# Fitting a helical minibinder to ferric uptake regulation protein

How does a small protein grip a surface where oily side chains, charged groups and exposed backbone lie side by side? Covering nonpolar atoms is usually favorable, but a polar group that gives up its water needs a new partner. That is the problem posed by this site on the bacterial ferric uptake regulation protein, and the binder facing it has 73 residues, with two helices joined by a loop.

Target sequence: MEKLRGLGLKLTPQRIAIMQYLDGNTDHPTADVIHKSLTKKYPTMSMATVYNTLDILTNRGCVRELTIEPQKKRFDPNTTHHHHLICLVCKKIVDVHRVENVHLPPEEQGDFEIIGHHIEFYGMCKPCKEENGGETVKQTGQPKELRKEIP

Starting binder sequence: ETEEEKEELRKKARAYLKRNYKKGLRIVNFRFNRIVKNIDKSGFTLKLAKRLHKQHLREVKEQYLEDLREVEQ

Here is the predicted structure of the unmutated complex.
Amino acid sequence: MEKLRGLGLKLTPQRIAIMQYLDGNTDHPTADVIHKSLTKKYPTMSMATVYNTLDILTNRGCVRELTIEPQKKRFDPNTTHHHHLICLVCKKIVDVHRVENVHLPPEEQGDFEIIGHHIEFYGMCKPCKEENGGETVKQTGQPKELRKEIP
Amino acid sequence: ETEEEKEELRKKARAYLKRNYKKGLRIVNFRFNRIVKNIDKSGFTLKLAKRLHKQHLREVKEQYLEDLREVEQ
């Protein structure tokens, strides 16, 4: 907040509201969730304002854009060292706070001074694996729960 | 704010959304290629991977179009 103000960013009441909504938020909200949550108090807040504010905050390192869900970007105001685990089937996101033995060999560092990293793990959660494991494939010929085939 | 200022915000939002759309397509394709390349070790069947690939591409496009519509309002 104060760092952005010191960089000459205009802090309108609407931008402050977005920053306050994100501060300490652990729900990984999307832009539309942020907008809907704030329109009761700020009925003239546009989606364009939300997107522009998020773009600024992401570019300045104040918020991390989570690209694990490419169709629906989520935002995490916690930029400290933590990582994410995502199920590609149900899209559940889990925070991971400890990953050991992540080292970049000196020969790969080149001329860089390394200041941090983020790791995203993606795969299939245990419940989804149990529902979609090979056993469900072997019942071919039965209608899937997704939709009813021709009677 | 003036109508000119509102349109400038919309222009920036459209550019932002287009960048995100392109990133989304790249992520979906990258993940699909990784799953298929390692299919035996991935826990996915090829049928499931192909279904999710089509679904995720569709979701990225549909979300982008909806987000654009909301910006134009």
């Amino acid at each position: 907040m104060e760092k952005l103000r010191g960089l000459g960013l205009k802090l309108t009441p609407q931008r402050i509201a977005i920053m306050q909504y994100l501060d300490g938020n652990t729900d990984h909200p999307t832009a539309d969730v942020i907008h809907k949550s704030l329109t009761k108090k700020y009925p003239t807040m546009s989606m364009a304002t939300v997107y522009n504010t998020l773009d600024i905050l992401t570019n300045r390192g104040c918020v991390r854009e989570l690209t694990i869900e490419p169709q629906k970007k989520r935002f995490d105001p916690n930029t400290t060292h933590h990582h994410h685990l995502i199920c590609l089937v149900c899209k559940k996101i889990v925070d991971v706070h400890r990953v050991e033995n992540v080292h970049l060999p000196p020969e790969e560092q080149g001329d860089f001074e390394i200041i941090g990293h983020h790791i995203e793990f993606y795969g299939m959660c245990k419940p989804c694996k149990e529902e979609n494991g090979g056993e469900t494939v072997k019942q071919t010929g039965q209608p899937k729960e997704l939709r009813k085939e021709i009677p | 704010e003036t109508e000119e200022e509102k349109e400038e915000l919309r222009k920036k939002a459209r550019a932002y959304l287009k960048r995100n759309y392109k990133k989304g397509l790249r992520i979906v394709n990258f993940r699909f290629n990784r799953i298929v390349k390692n299919i035996d070790k991935s826990g996915f069947t090829l049928k499931l991977a192909k279904r999710l690939h089509k679904q995720h591409l569709r979701e990225v496009k549909e979300q982008y179009l909806e987000d654009l519509r909301e910006v134009e309002q």

Every structure and binding outcome here is computed rather than measured. Each candidate is compared with its parent, the best design so far.

## E59H

Is the E59H candidate predicted to strengthen or weaken binding to the target?

Prediction: Neither; binding stays about the same. In the binder's second helix, E59 rests against target Q71 and forms a salt bridge with target K91. Histidine keeps the first contact and gives up the second, which suggests that this charge pair adds little. The parent stays.

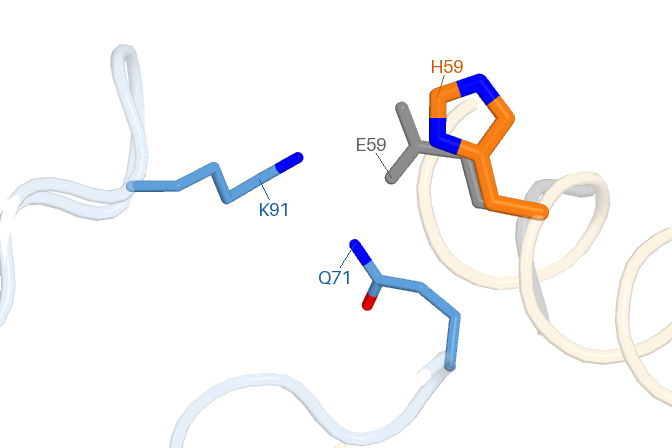
E59H with target Q71 and K91, showing the old side chain in gray, the new one in orange and target residues in blue. Only one of the repeated predictions is pictured each time, with dashes for its possible hydrogen bonds; the text follows the consensus of the predictions, so the two can differ.

## F44T

Is F44T likely to make the binder stickier toward the target?

Prediction: No, likely unchanged. F44, in the binder's loop, lies against target L88, G123 and M124, while the smaller threonine finds no lasting partner. The binder shifts, losing contacts from its R31 and H56 to target L88 and from its E59 to target Q71. The contacts do not explain why these losses are tolerated. F44 is retained.

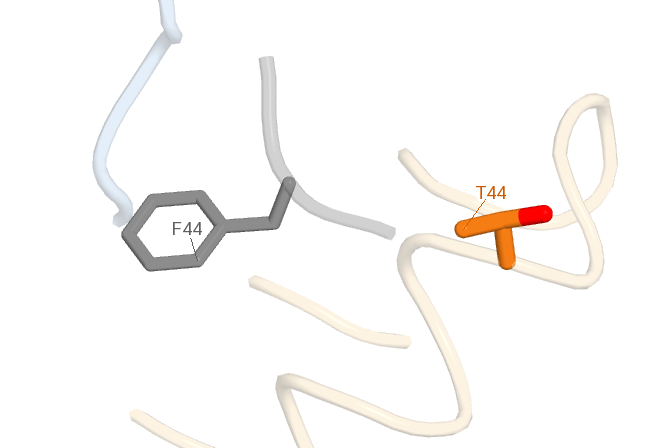
F44T, with the old binder overlaid on the new pose and no target residue near enough to draw.

## L48F

Quick sanity check on L48F: gain, loss, or wash?

Prediction: Wash. L48, in the binder's second helix, only grazes target M124 and N132. Phenylalanine settles against both and reaches target V89 and E135. Binder G43 gains a backbone hydrogen bond with target V137, while binder F44 leaves target G123. The wider contact brings no clear benefit, so the mutation is dropped.

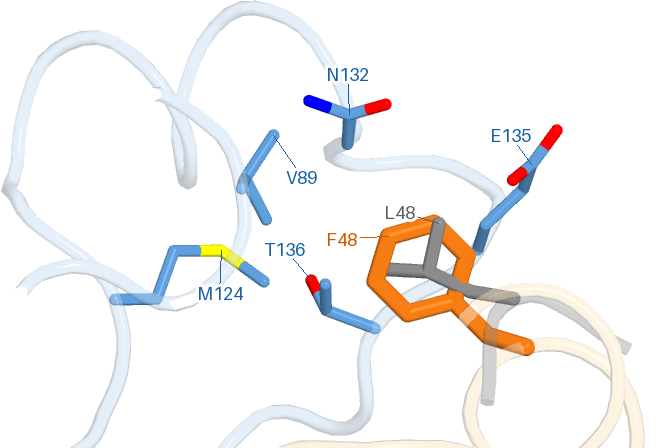
L48F among target V89, M124, N132, E135 and T136.

## E59D

Tighter or looser binding after E59D?

Prediction: Neither, really. Aspartate is one carbon shorter than glutamate, yet it still touches target Q71 and pairs with target K91. Together with E59H, this suggests that binder position 59 is undemanding about both reach and negative charge. The parent is unchanged.

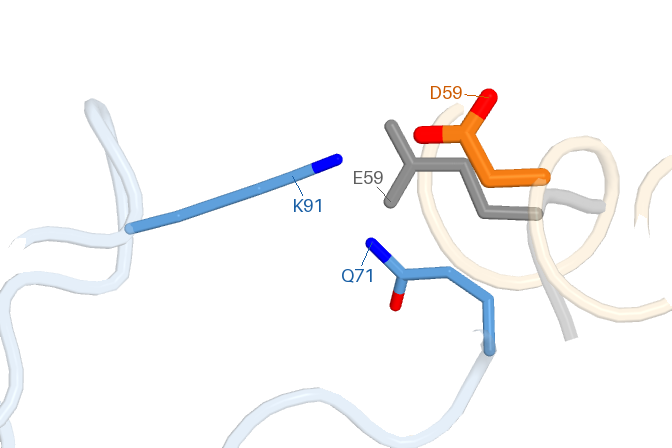
E59D beside target Q71 and K91.

## E70K

Is the E70K candidate predicted to strengthen or weaken binding?

Prediction: It is expected to strengthen it. Near the end of the binder's second helix, E70 only brushes target M47. Lysine lies against that methionine and forms a salt bridge with target D32. Its hydrocarbon stem and positive tip plausibly suit a spot with a nonpolar residue next to an acid.

Elsewhere, binder N20 gains a hydrogen bond to target E65, and binder L48 and H56 meet target M124 and Q71, respectively. This candidate becomes the parent.

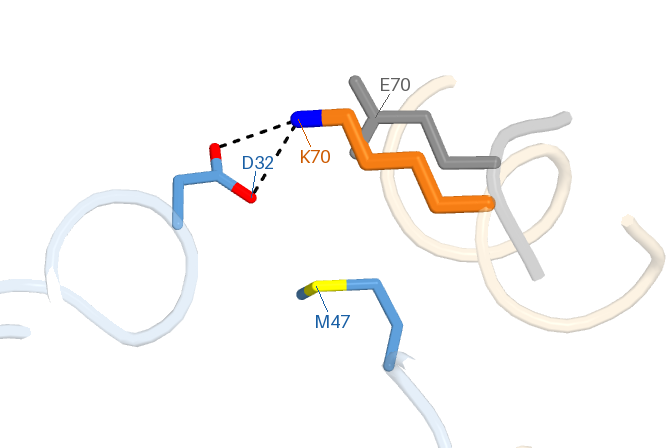
E70K with target D32 and M47.

## G24Y, F30N and L52K

Are G24Y, F30N and L52K together likely to make the binder stickier?

Prediction: No, likely less sticky. In the binder's first helix, Y24 reaches target T67, P70 and K73, where glycine makes little contact, but N30 loses the phenylalanine's light touch on target Y122. In the second helix, K52 gives up the leucine's nonpolar contact with target V89.

The binder also moves: its Y16 and R31 lose hydrogen bonds to target E65 and the I68 backbone, respectively, and its I27 leaves target P70. Crowding by tyrosine or loss of the leucine could be responsible, but no mutation is tested alone. All three are discarded.

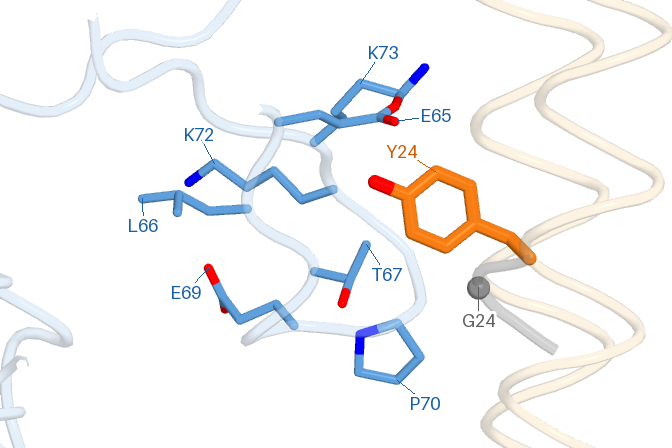
G24Y with nearby target residues, including T67, P70 and K73.

## D67N

Quick check on D67N: gain, loss, or wash?

Prediction: Gain. D67, in the binder's second helix, touches and hydrogen-bonds to target Y51, but sits close to the like charge of target D32. Asparagine has a similar shape and no charge, and it bonds to the backbone of target Q71 instead. Relief of repulsion and a new hydrogen-bond donor are both plausible reasons for the gain.

Binder L17 and R31 also gain hydrogen bonds to target Q71 and T67, respectively. Against that, binder N20 and K23 lose their links to target E65, binder I27 leaves target T67, and binder E59 nears the like-charged target E69. D67N joins E70K in the parent.

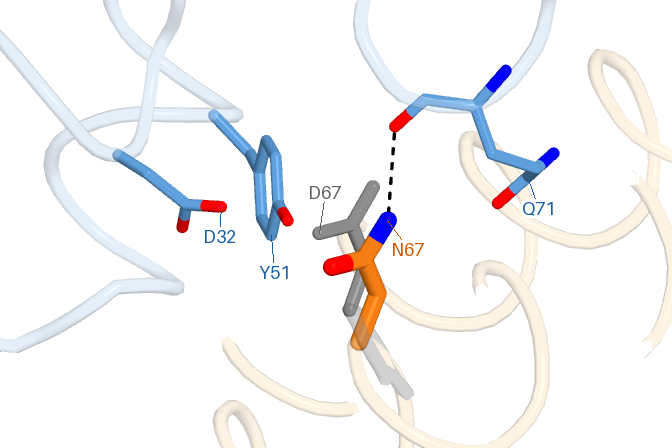
D67N with target D32, Y51 and Q71.

## L9E, N29D and R34E

Tighter or looser binding after L9E, N29D and R34E?

Prediction: Tighter. All three lie in the binder's first helix. E9 keeps the backbone hydrogen bond to target N52 but loses the leucine's packing there. Position 29 has no stable partner before or after, and position 34 still only skims target Y122.

The new contacts appear elsewhere: the backbone of binder A13 bonds to target N52, binder I27 returns to target T67, and binder R31 meets target L88. The added negative charge may help the helix settle, although the mutated residues' own contacts do not explain the gain and none can take sole credit. All three are carried forward.

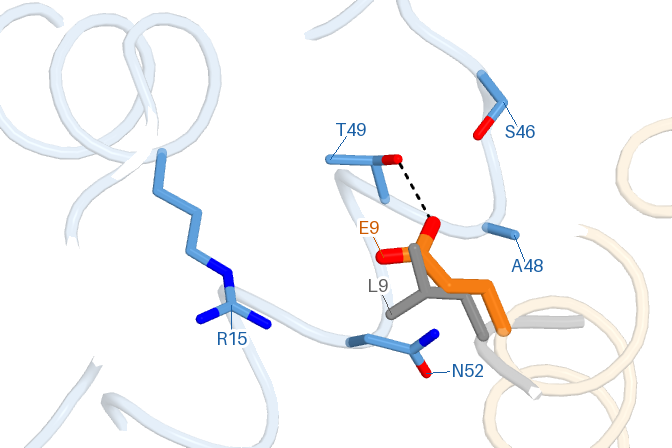
L9E near target R15, S46, A48, T49 and N52.

## K23E

Is the K23E candidate predicted to strengthen or weaken binding?

Prediction: Neither; it stays about level. In this parent, K23 on the first helix has no persistent partner. Glutamate forms a salt bridge with target K73 but also approaches target E65, so attraction and repulsion may cancel. Binder R31 gains a salt bridge with target E120 as well. The parent keeps K23.

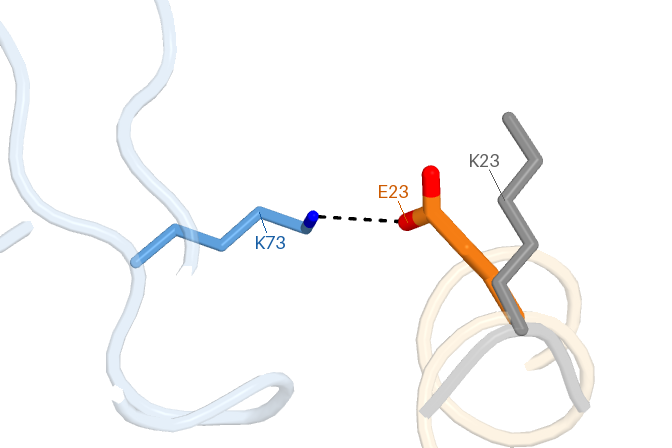
K23E beside target K73.

## F30W, F44R and R51M

Are F30W, F44R and R51M likely to make the binder stickier?

Prediction: No, likely far less sticky. In the parent, first-helix F30 grazes target Y122, loop residue F44 covers target G123 and M124, and second-helix R51 hydrogen-bonds to target N132 and pairs with target E135. None of the replacements holds a contact. The binder repositions, its L17 and N67 lose hydrogen bonds to target Q71, and its R31 leaves target L88, although its E9 gains a salt bridge with target R15.

Since F44T is tolerated in an earlier parent, losing that ring alone may not account for the damage. Introducing arginine there or removing the polar links of R51 could matter, but the effects cannot be separated. The parent stands.

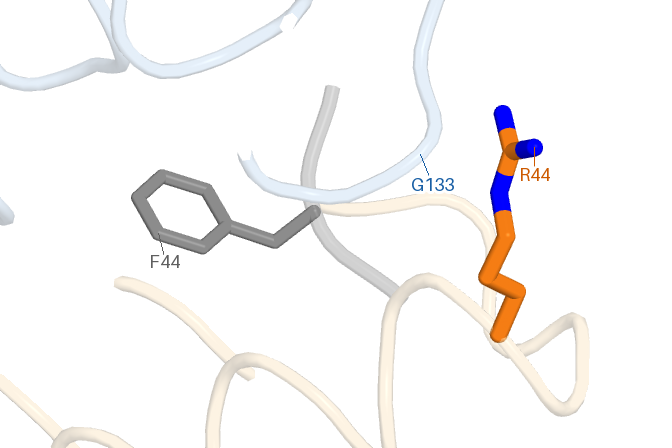
F44R near target G133, with the old binder overlaid on the new pose.

## K61Y

Quick sanity check on K61Y: gain, loss, or wash?

Prediction: Wash. Neither side chain engages the target from this second-helix position. Binder R31 gains a salt bridge with target E120 but loses its bond to the target I68 backbone, and binder F32 meets target L88 as binder I27 leaves target T67. These indirect changes may offset each other. The mutation is not kept.

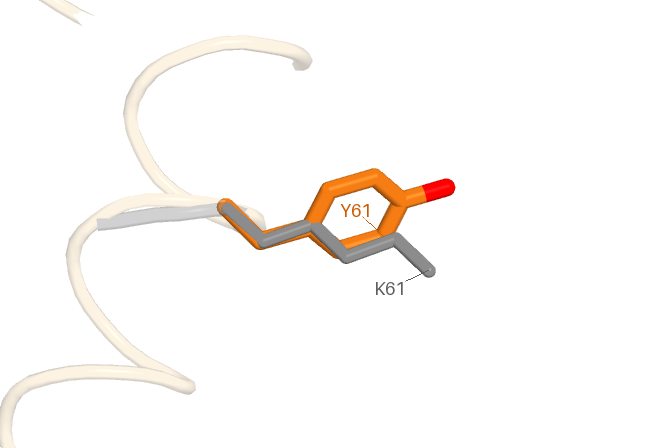
K61Y, with no target residue close enough to draw.

## K50E

Tighter or looser binding after K50E?

Prediction: Neither, really. Position 50, in the binder's second helix, makes no lasting target contact with either charge. The reversal probably matters little because there is no close partner to attract or repel. K50 stays.

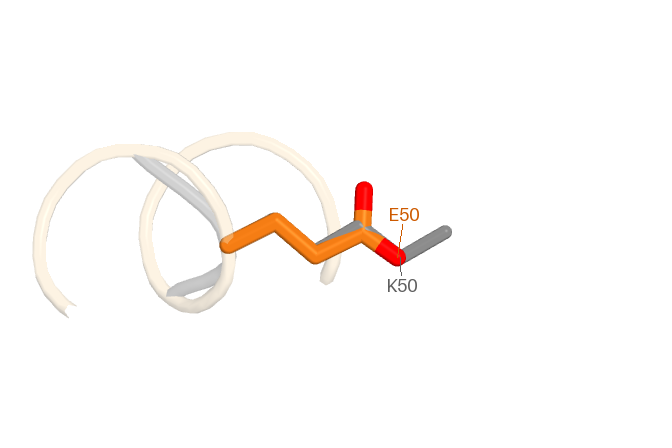
K50E, with no target residue within drawing range.

## L17F

Is the L17F candidate predicted to strengthen or weaken binding?

Prediction: Neither; binding is much the same. Both side chains lean from the binder's first helix onto target Y51, and the backbone hydrogen bond to target Q71 survives. Binder F32 gains contact with target L88, while binder A13, I27 and R31 lose packing against target Y51, T67 and L88, respectively. Either nonpolar residue seems adequate, and the parent keeps leucine.

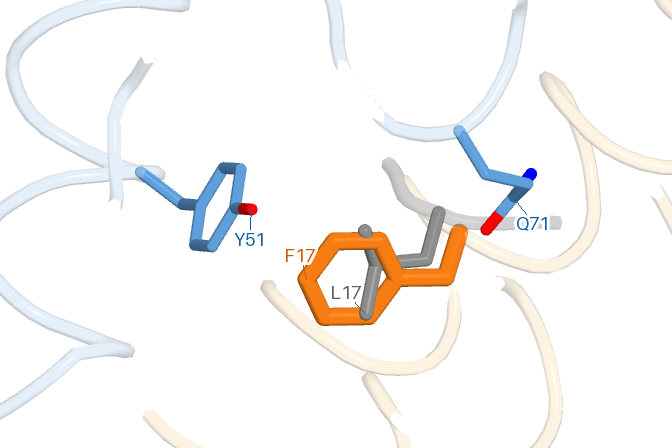
L17F with target Y51 and Q71.

## R10F

Is R10F likely to make the binder stickier toward the target?

Prediction: No, likely less sticky. R10, in the binder's first helix, hardly reaches target A48. Phenylalanine sits against it, and binder E9 gains contact with target A48 and T49. These additions do not explain the decline, though a position at the interface edge may suit a well-hydrated arginine better than an oily ring. R10 is retained.

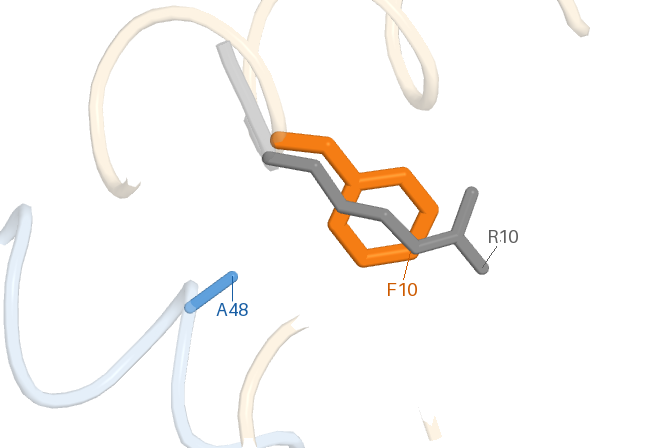
R10F beside target A48.

## L48Q

Quick check on L48Q: gain, loss, or wash?

Prediction: Wash. In this parent, L48 rests against target M124 and N132. Glutamine trades that packing for a hydrogen bond to the target N132 backbone, and binder F44 picks up target V89. With L48F also neutral, this second-helix position appears to accept quite different chemistries. The parent is unchanged.

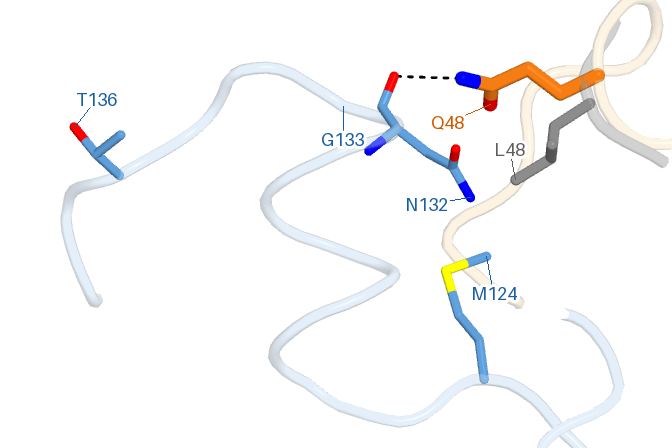
L48Q among target M124, N132, G133 and T136.

## A13V

Tighter or looser binding after A13V?

Prediction: Looser. A13, in the binder's first helix, nestles against target A48 and Y51 while its backbone bonds to target N52. Valine keeps the packing but loses the bond. Binder E9 also loses its hydrogen bond to target N52, now merely resting against it, and binder Y16 and R19 both lose their hold on target D55. The branched side chain probably props the helix away from these partners. Alanine stays.

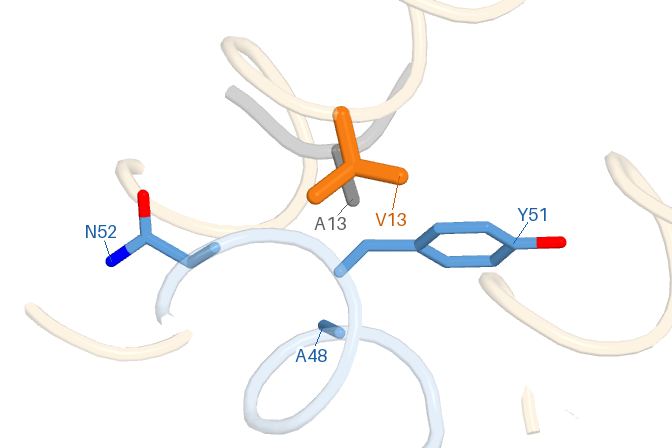
A13V with target A48, Y51 and N52.

## What this target wants from a binder

The best design carries L9E, N29D, R34E, D67N and E70K. It is predicted to bind far better than the starting design, with a confidently modelled interface.

Final binder sequence: ETEEEKEEERKKARAYLKRNYKKGLRIVDFRFNEIVKNIDKSGFTLKLAKRLHKQHLREVKEQYLENLRKVEQ

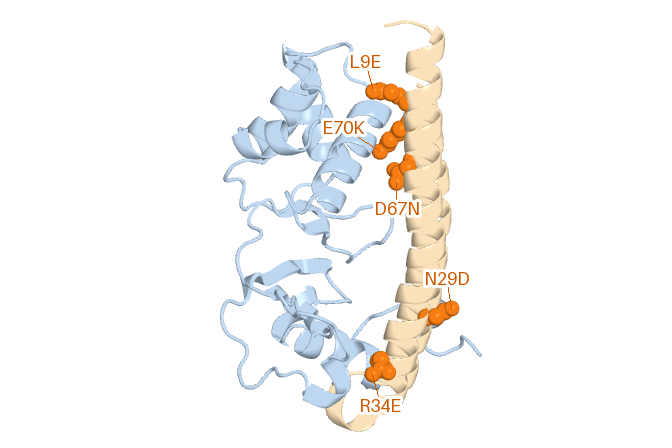
The whole final complex, with the target pale blue, the binder pale orange and side chains that differ from the start as orange spheres.

The predictions most clearly favor complementing target D32, with a neutral amide at binder position 67 and a lysine at 70 that also lies along target M47. In the final model, binder N67 hydrogen-bonds to both target Y51 and Q71.

Target Y51 is further surrounded by binder A13, Y16, L17 and V71. Here the models favor a small alanine at 13 and accept leucine or phenylalanine at 17. The acidic set at binder positions 9, 29 and 34 is favored as a group.

Other modelled supports are never mutated: binder R19 pairs with target D55, binder R31 bonds to the backbone of target T67 and I68, and binder H56 holds target L88. Binder positions 23, 48, 50, 59 and 61 tolerate the mutations tried, as does 44 when threonine alone is introduced.

The predictions argue against valine at binder position 13, phenylalanine at 10, and the two combinations that shift the binder while removing the contacts of its L52 or of its F44 and R51. Overall, they favor matched charge and a close helical fit over simply adding contact.